# Substitutions in a nanobody against a Streptomyces SH3 domain-containing protein

The target is an SH3 domain-containing protein from Streptomyces.

Target sequence: MTKRSRPAAAAGLALGAALSLLGTAGTAEAAPAGTNGHATTVQAHSNLRDAPRTNSRIWGTTTKVTEAGVECYTRGQRVTAGGYTTDVWYLGTVIDYDIGHIYNNVWMWGGNVNVGADPAPGIPAC

Starting nanobody (VHH), numbered sequentially along the chain: QVQLQESGGGLVQAGGSLRLSCAASGRTSSLNIMGWFRQAPGKEREFVAAVHLSFGTTYYADSVKGRFTISRDNAKNTVFLQMNSLKPEDTAVYYCAGLDPRTSGPSLEDNFYWGKGTQVTVSS

Co-folded model of the target and the binder:
Amino acid sequence: MTKRSRPAAAAGLALGAALSLLGTAGTAEAAPAGTNGHATTVQAHSNLRDAPRTNSRIWGTTTKVTEAGVECYTRGQRVTAGGYTTDVWYLGTVIDYDIGHIYNNVWMWGGNVNVGADPAPGIPAC
Amino acid sequence: QVQLQESGGGLVQAGGSLRLSCAASGRTSSLNIMGWFRQAPGKEREFVAAVHLSFGTTYYADSVKGRFTISRDNAKNTVFLQMNSLKPEDTAVYYCAGLDPRTSGPSLEDNFYWGKGTQVTVSS
Repeated sequence: MTKRSRPAAAAGLALGAALSLLGTAGTAEAAPAGTNGHATTVQAHSNLRDAPRTNSRIWGTTTKVTEAGVECYTRGQRVTAGGYTTDVWYLGTVIDYDIGHIYNNVWMWGGNVNVGADPAPGIPAC
Repeated sequence: QVQLQESGGGLVQAGGSLRLSCAASGRTSSLNIMGWFRQAPGKEREFVAAVHLSFGTTYYADSVKGRFTISRDNAKNTVFLQMNSLKPEDTAVYYCAGLDPRTSGPSLEDNFYWGKGTQVTVSS
């Protein structure tokens, strides 16, 4: 299933509002085959969590479309927001240099991560 | 238990270039991110660039994109910051930073290993 220009629903509640696939012109395969990790962005108002589920601790919430490096994915809680459903969650690093925070080893719901598809080609399973 | 040693700072004219190096030593367990911060007199320390040591993903502050390049020596725990097209506002002490892979969530300054810093001065 390829997600394209999908708005993350604001009513995703614990998932934040996002301009998912629509907010990025770069649906290109930034993480080609044979490469671990993937430079991308995470939508504004996305929760950065300690586990791949919505009843987990929130380390922080993005305030704008924010640079992220994705290490791997797992299948966790299935969530529906903004008409998009996925059980794919990404583990990665988010750098919010407006406030000087590096968020290491955080989970992001796939609907908020601008990688083109869930799971994205070229990103390994954890 | 990790020591970071910067080198390569100095005085350079505007428009010039410098290459900073940071070598990590001590505990052999790897840092997962290394990078650079800088601090000008009277200002708060600010992020400059970082690289994820496993994935090679690089990150840059907007103020340095297109002018600075971070890279890593594959055989050593050493990162480099190539600084081109330097401006007087790049004048600062540049600090190497390393992040322990065992942390999760936001990384505060006390969660980083820090180098002693190297002065970069860009004259007009």

All structures and outcomes are computed rather than measured, with binding changes reflecting how a structure prediction model rates each variant's interface.

## 1. S107A

S107A, in CDR3, is predicted to strengthen binding. Serine packs against target I102 and hydrogen-bonds to its backbone through both main chain and hydroxyl. Alanine gives up the hydroxyl bond but keeps the rest. A methyl group may simply suit the nonpolar isoleucine better than a hydroxyl that must shed water. Elsewhere, target Y97 trades a hydrogen bond with binder D62 for one with the backbone of binder Y60. This mutant becomes the parent, the design on which further substitutions are made and judged.

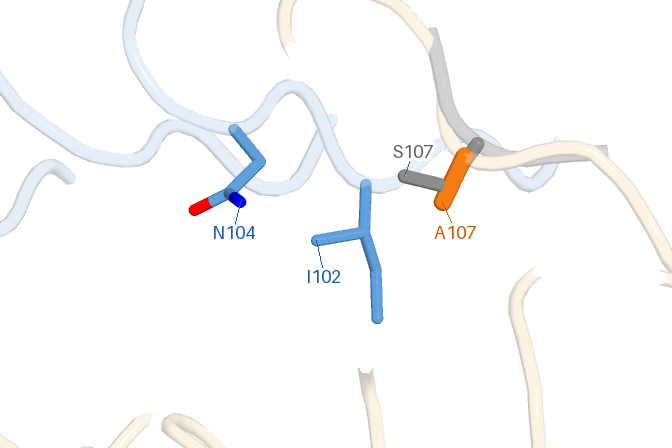
S107A beside target I102 and N104, with the old side chain in gray, the new one in orange and target residues in blue. In every panel, a dashed line is a polar contact in that particular model; the description keeps to bonds found in a majority of the models.

## 2. T58N

With T58N, in CDR2, predicted binding is essentially unchanged. Threonine only grazes target E67, and asparagine does the same. Exchanging one neutral polar side chain for another probably matters little at the edge of the interface. The parent keeps T58.

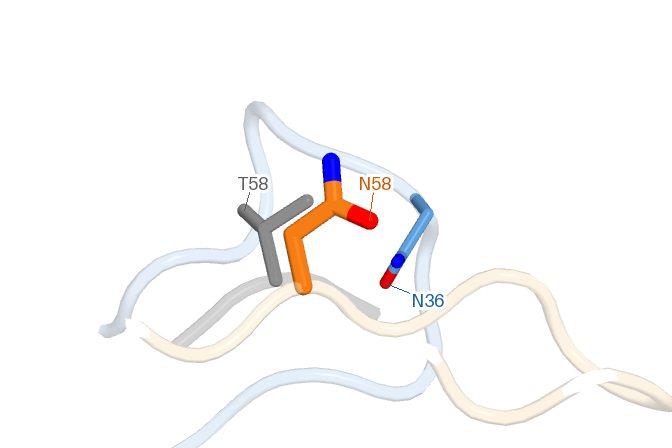
T58N, shown with target N36.

## 3. G105Y

The CDR3 substitution G105Y is predicted to weaken binding. In the parent, glycine forms a backbone-to-backbone hydrogen bond with target N104. The mutant cannot be placed reliably on the target, so its contacts are unknown. Glycine permits close approaches and backbone angles that other residues resist, and a bulky ring plausibly interferes with one or the other. G105 stays.

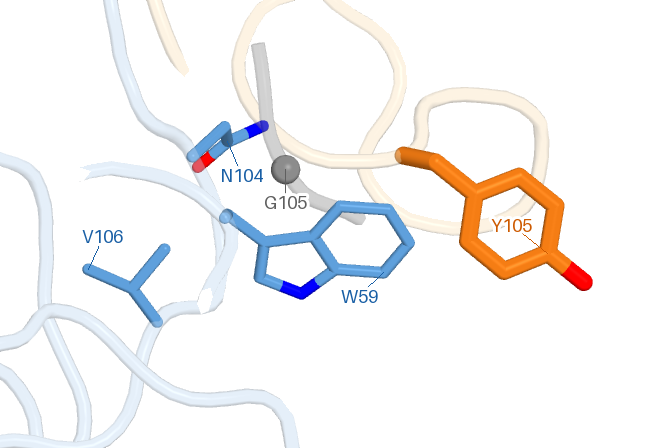
G105Y with target W59, N104 and V106.

## 4. L99N

L99N, also in CDR3, is expected to hurt binding. Leucine rests against target N104, and asparagine replaces that packing with a hydrogen bond. A new hydrogen bond is not automatically a gain, because the polar groups involved must give up bonds to water. Here it apparently fails to repay the lost packing, and leucine is retained.

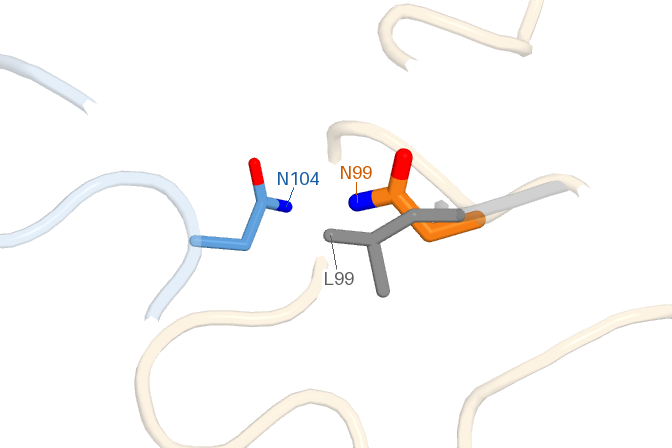
L99N beside target N104, with the old binder laid onto the new pose.

## 5. A107G

The CDR3 mutant A107G is predicted to bind more weakly. Glycine preserves the main-chain hydrogen bond with target I102 but no longer packs against it. Binder F55 gains contacts with target N36 and G37, evidently without making up the difference. The alanine methyl therefore seems useful, whether for touching I102 or for limiting the loop's flexibility. The parent keeps A107.

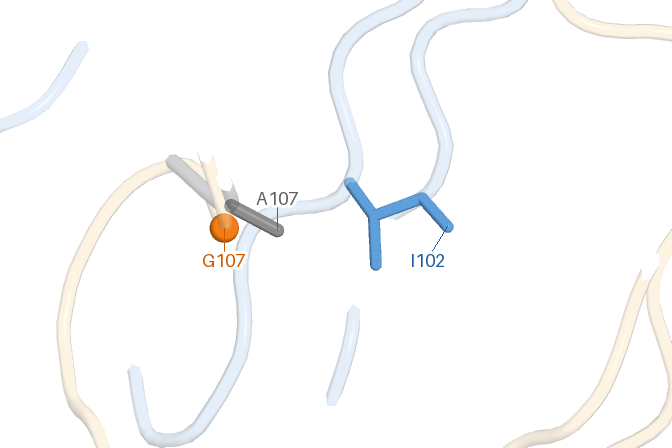
A107G next to target I102.

## 6. S104T/G105L/A107H

Together, the CDR3 substitutions S104T/G105L/A107H are predicted to destabilize the complex severely. In the parent, S104 lightly touches target W59, N104 and N105, while G105 and A107 bond to the backbones of target N104 and I102, respectively. The mutant has no trustworthy modelled arrangement to compare with this. Larger side chains may crowd a stretch where the chains run close together, but no single substitution can be blamed. The set is dropped.

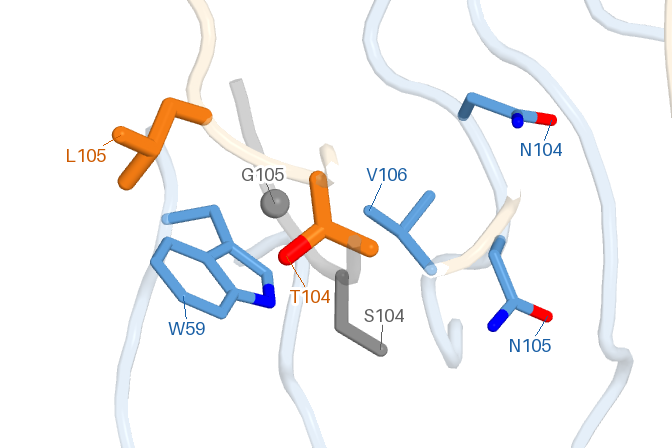
G105L and S104T with target W59, N104, N105 and V106.

## 7. T57Y

T57Y, in CDR2, is expected to neither help nor hurt. Threonine lies against target A39. Tyrosine keeps that contact, reaches target H38 and G69, and hydrogen-bonds to the H38 backbone. However, the nanobody shifts: its I33 loses packing with target T93, its Y59 with target A68, and its Y60 no longer bonds to target Y97. The local gains and more distant losses appear to cancel, and T57 remains.

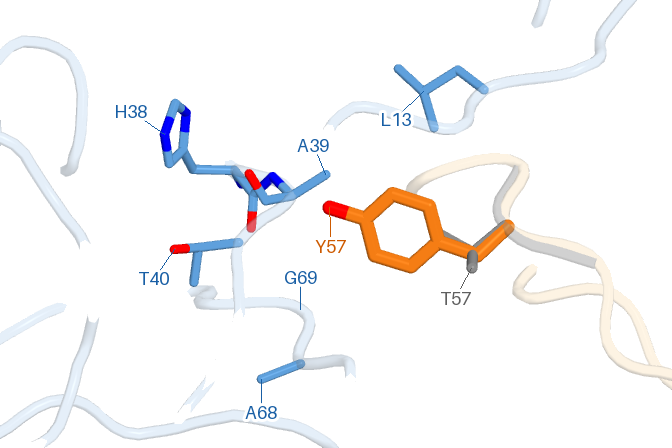
T57Y with target L13, H38, A39, T40, A68 and G69, the old binder overlaid on the new pose.

## 8. S104T

On its own, S104T in CDR3 is predicted to strengthen binding greatly. Where serine only skims target W59, N104 and N105, threonine packs against W59 and N105. It retains a hydroxyl and adds a methyl, which probably fills space beside the tryptophan ring; its branching may also steady the loop. The same substitution was part of mutant 6, showing how a combination can hide a useful change. S104T joins S107A in the parent.

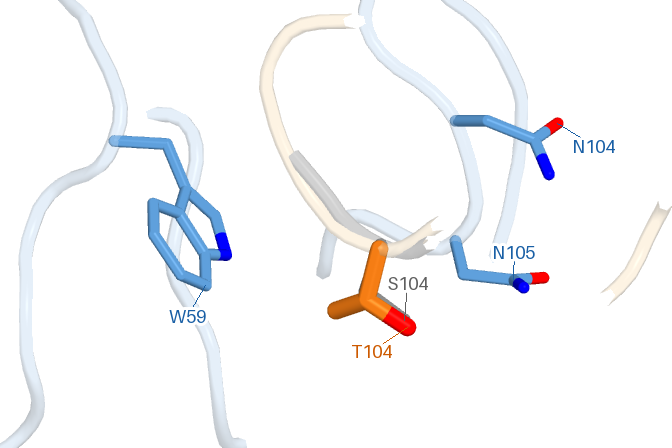
S104T beside target W59, N104 and N105.

## 9. F55L/T103I/F112L

The mutant F55L/T103I/F112L, altered in CDR2 and CDR3, is predicted to bind more tightly. Like the phenylalanine it replaces, L55 packs against target H38 and E71 and bonds through its backbone to target N36. I103 preserves threonine's backbone hydrogen bonds to target N104 and N105, while L112 gives up phenylalanine's contact with target I102.

The added contacts lie elsewhere: binder T57 now meets target H38 and G69, and binder Y59 meets target E67. CDR2 may be settling more snugly, though the credit cannot be assigned to any one substitution. All three pass into the parent.

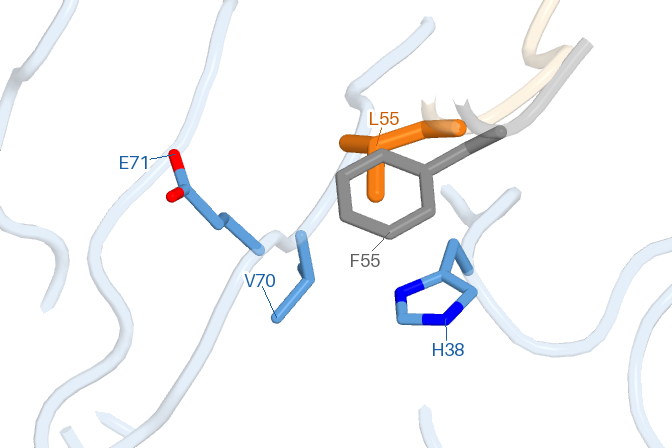
F55L with target H38, V70 and E71.

## 10. A107E

A107E, in CDR3, is expected to hurt binding badly. Glutamate keeps both the backbone hydrogen bond and the packing that alanine has with target I102, so the contacts alone do not explain the loss. One possibility is the cost of holding a charged group against a hydrophobic side chain with no positive partner. Alanine stays.

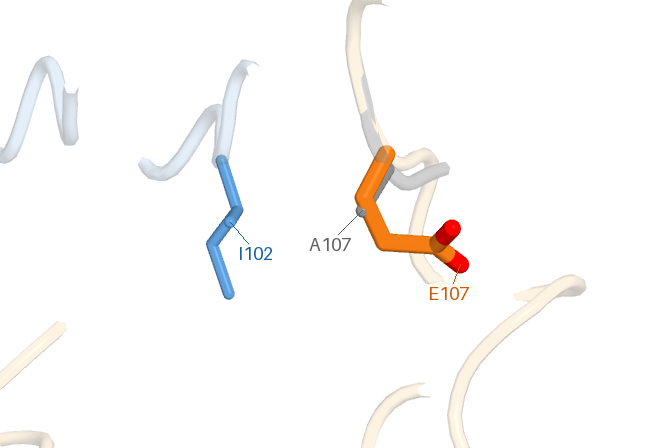
A107E beside target I102, with the old binder superimposed on the new pose.

## 11. Y59D

In CDR2, Y59D is predicted to destabilize the complex. Tyrosine spreads across target E67, A68, T93 and I95 and hydrogen-bonds to the backbone of target G69. Of these contacts, aspartate retains only I95. It gains a salt bridge with target K64 and a bond to the backbone of target Y97, but also sits near the like charge of target D96.

Binder N32, I33 and A50 pick up contacts, while binder L55 and T57 lose some. The new interactions seem a poor exchange for the ring's broad coverage, and the parent keeps Y59.

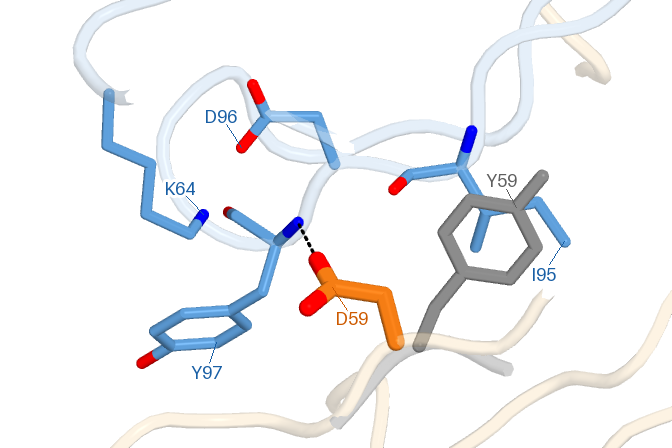
Y59D with target K64, I95, D96 and Y97, the old binder laid onto the new pose.

## 12. T58L

T58L leaves predicted binding about where it was. At this CDR2 position, leucine, like threonine, only brushes target E67. Nearby contacts are reshuffled: binder L55 gains target G69, binder T57 loses target H38, and binder Y59 trades target A68 for target Y97 and a bond to the target's T93 backbone. With asparagine and leucine both neutral in effect, this side chain appears to contribute little. The parent is unchanged.

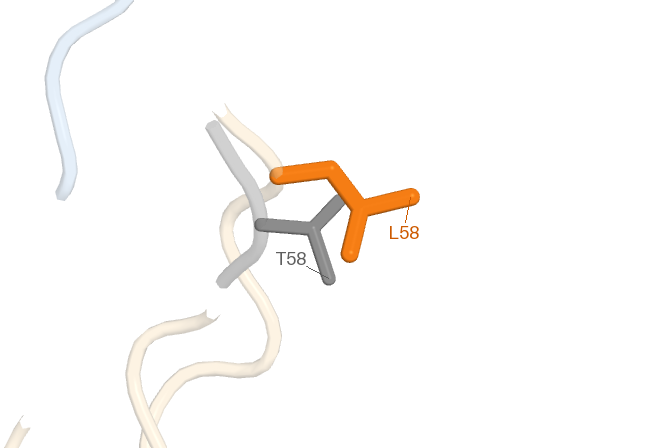
T58L, with no target residue near enough to be drawn.

## 13. A107S

A107S, which restores the starting residue in CDR3, is predicted to weaken binding sharply. Serine keeps alanine's contacts and regains its hydroxyl bond to the backbone of target I102. Meanwhile, binder L55 loses its bond to target N36, and binder T57 its packing with target H38. The result agrees with mutant 1 and again suggests that a small nonpolar group is worth more here than an extra hydrogen bond. A107 is retained.

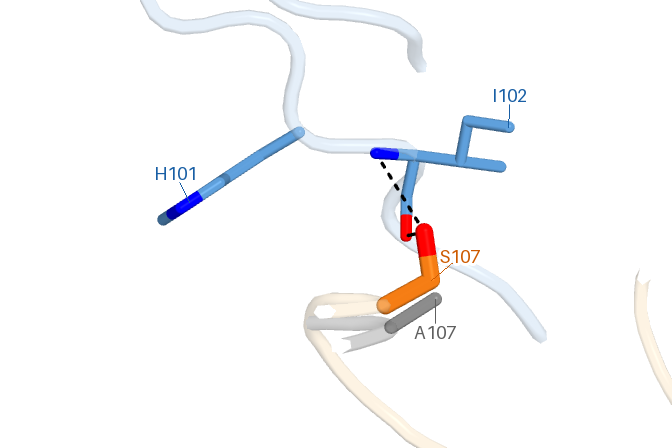
A107S beside target H101 and I102.

## 14. G56L/T57I/G105R

Much weaker binding is predicted for G56L/T57I/G105R, which spans CDR2 and CDR3. Position 56 still only grazes target N36, and I57 covers target H38, A39 and G69 as threonine does. R105 leans on target W59 but lacks glycine's backbone bond with target N104. Binder I103 also loses its bond to that asparagine, and binder T104 comes away from target W59 and N105, although binder Y59 and L112 gain some packing.

Disruption around position 105 is a plausible cause, in line with G105Y, but this mutant does not isolate it. None of the substitutions is kept.

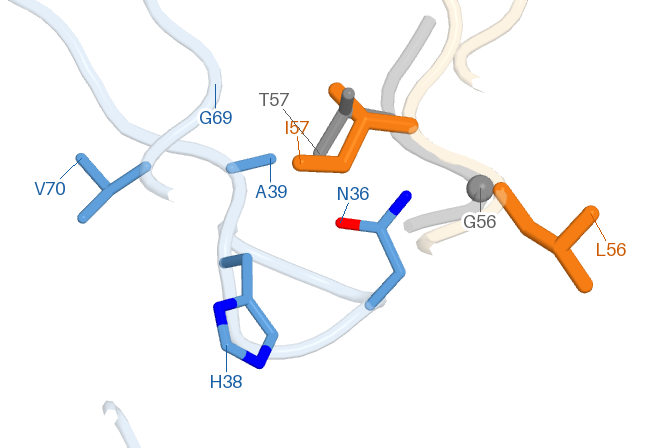
T57I and G56L with target N36, H38, A39, G69 and V70.

## 15. I33N/P106N/A107S

I33N/P106N/A107S, in CDR1 and CDR3, is predicted to destabilize the complex greatly. In the parent, I33 makes glancing contact with target T93, I102 and N104, P106 sits against target W59 and Y103, and A107 packs and bonds with target I102. The mutant's placement is too uncertain for its contacts to be read. Asparagine lacks the rigid, nonpolar ring that suits proline to aromatic neighbors, but A107S is already very costly alone, so the effects of I33N and P106N remain unresolved. The parent stands.

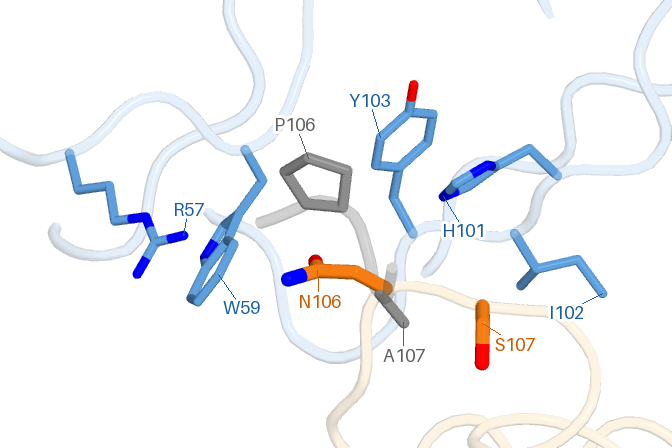
P106N and A107S with target R57, W59, H101, I102 and Y103.

## 16. N32P/L55M/Y59F

The CDR1 and CDR2 mutant N32P/L55M/Y59F is predicted to bind far more weakly. P32, like asparagine, scarcely reaches target N104. M55 still touches target E71, but exchanges target H38 for G37 and G69 and loses the backbone bond to target N36. Binder T57 also loses target H38. F59 keeps tyrosine's packing but, lacking the hydroxyl, cannot bond to the backbone of target G69.

The missing hydrogen bonds may matter, as may a proline constraining CDR1, and their effects cannot be separated. The set is not carried forward.

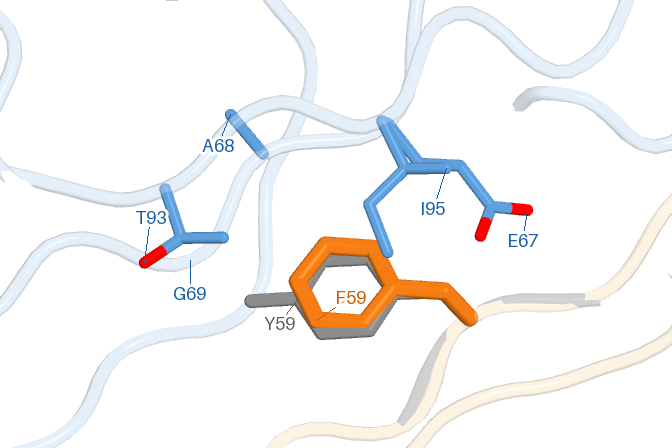
Y59F with target E67, A68, G69, T93 and I95, the old binder overlaid on the new pose.

## 17. L108G

L108G, in CDR3, is expected to make no appreciable difference to binding. Leucine has no consistent contact with the target, and glycine only just reaches target H101. Binder T57 loses its packing with target G69 at no evident cost. The side chain at 108 appears dispensable for the interface, and the parent keeps leucine.

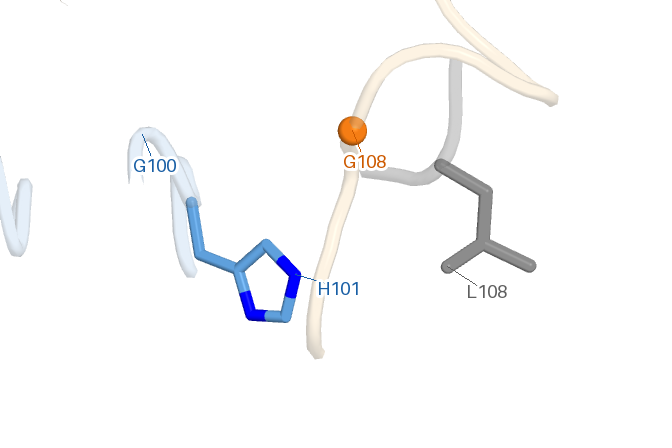
L108G near target G100 and H101.

## The final design and what the target favors

The best design is mutant 9, which carries F55L/T103I/S104T/S107A/F112L relative to the start. It is predicted to bind far more tightly than the starting nanobody, and its interface is modelled with confidence.

Final sequence: QVQLQESGGGLVQAGGSLRLSCAASGRTSSLNIMGWFRQAPGKEREFVAAVHLSLGTTYYADSVKGRFTISRDNAKNTVFLQMNSLKPEDTAVYYCAGLDPRITGPALEDNLYWGKGTQVTVSS

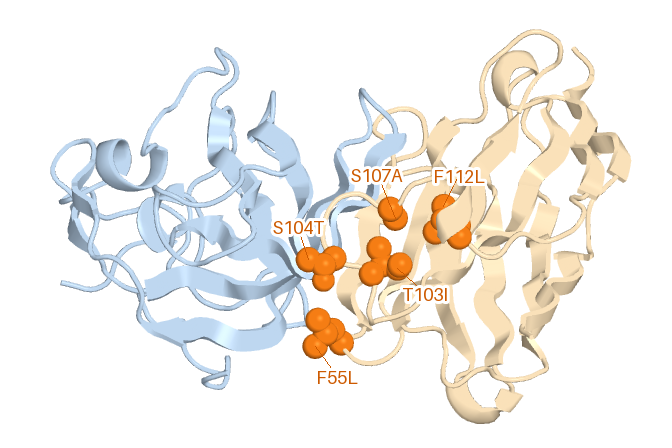
The whole final complex, with the target in pale blue, the binder in pale orange and the side chains that differ from the start as orange spheres.

The predictions favor a CDR3 that lies close along the target strand running from I102 to N105, held by backbone hydrogen bonds from binder P101, I103, G105 and A107. The clearest preferences in the binder are threonine at 104, against target W59 and N105, and alanine at 107, against target I102. Glycine is favored at 105, where every mutant with a larger residue fares worse, and leucine is preferred over asparagine at 99. Binder P106 covers target W59 and Y103, though its contribution is not tested alone.

A second patch centers on binder Y59, where the predictions favor tyrosine, with its ring across target E67, A68, T93 and I95 and its hydroxyl at the backbone of target G69. Binder L55 and T57 pack alongside, around target H38. In the framework, F47 covers target I95 and Y97, while D62 and K65 form salt bridges with target K64 and E67, respectively. Binder positions 57, 58 and 108 tolerate the single substitutions tried, without predicted gain.

The predictions argue against bulk at binder position 105, against glycine, serine or glutamate at 107, and against giving up packing at 59 or 99 for a salt bridge or hydrogen bond. They favor compact side chains in the middle of CDR3 that add nonpolar contact while leaving the backbone pairing intact.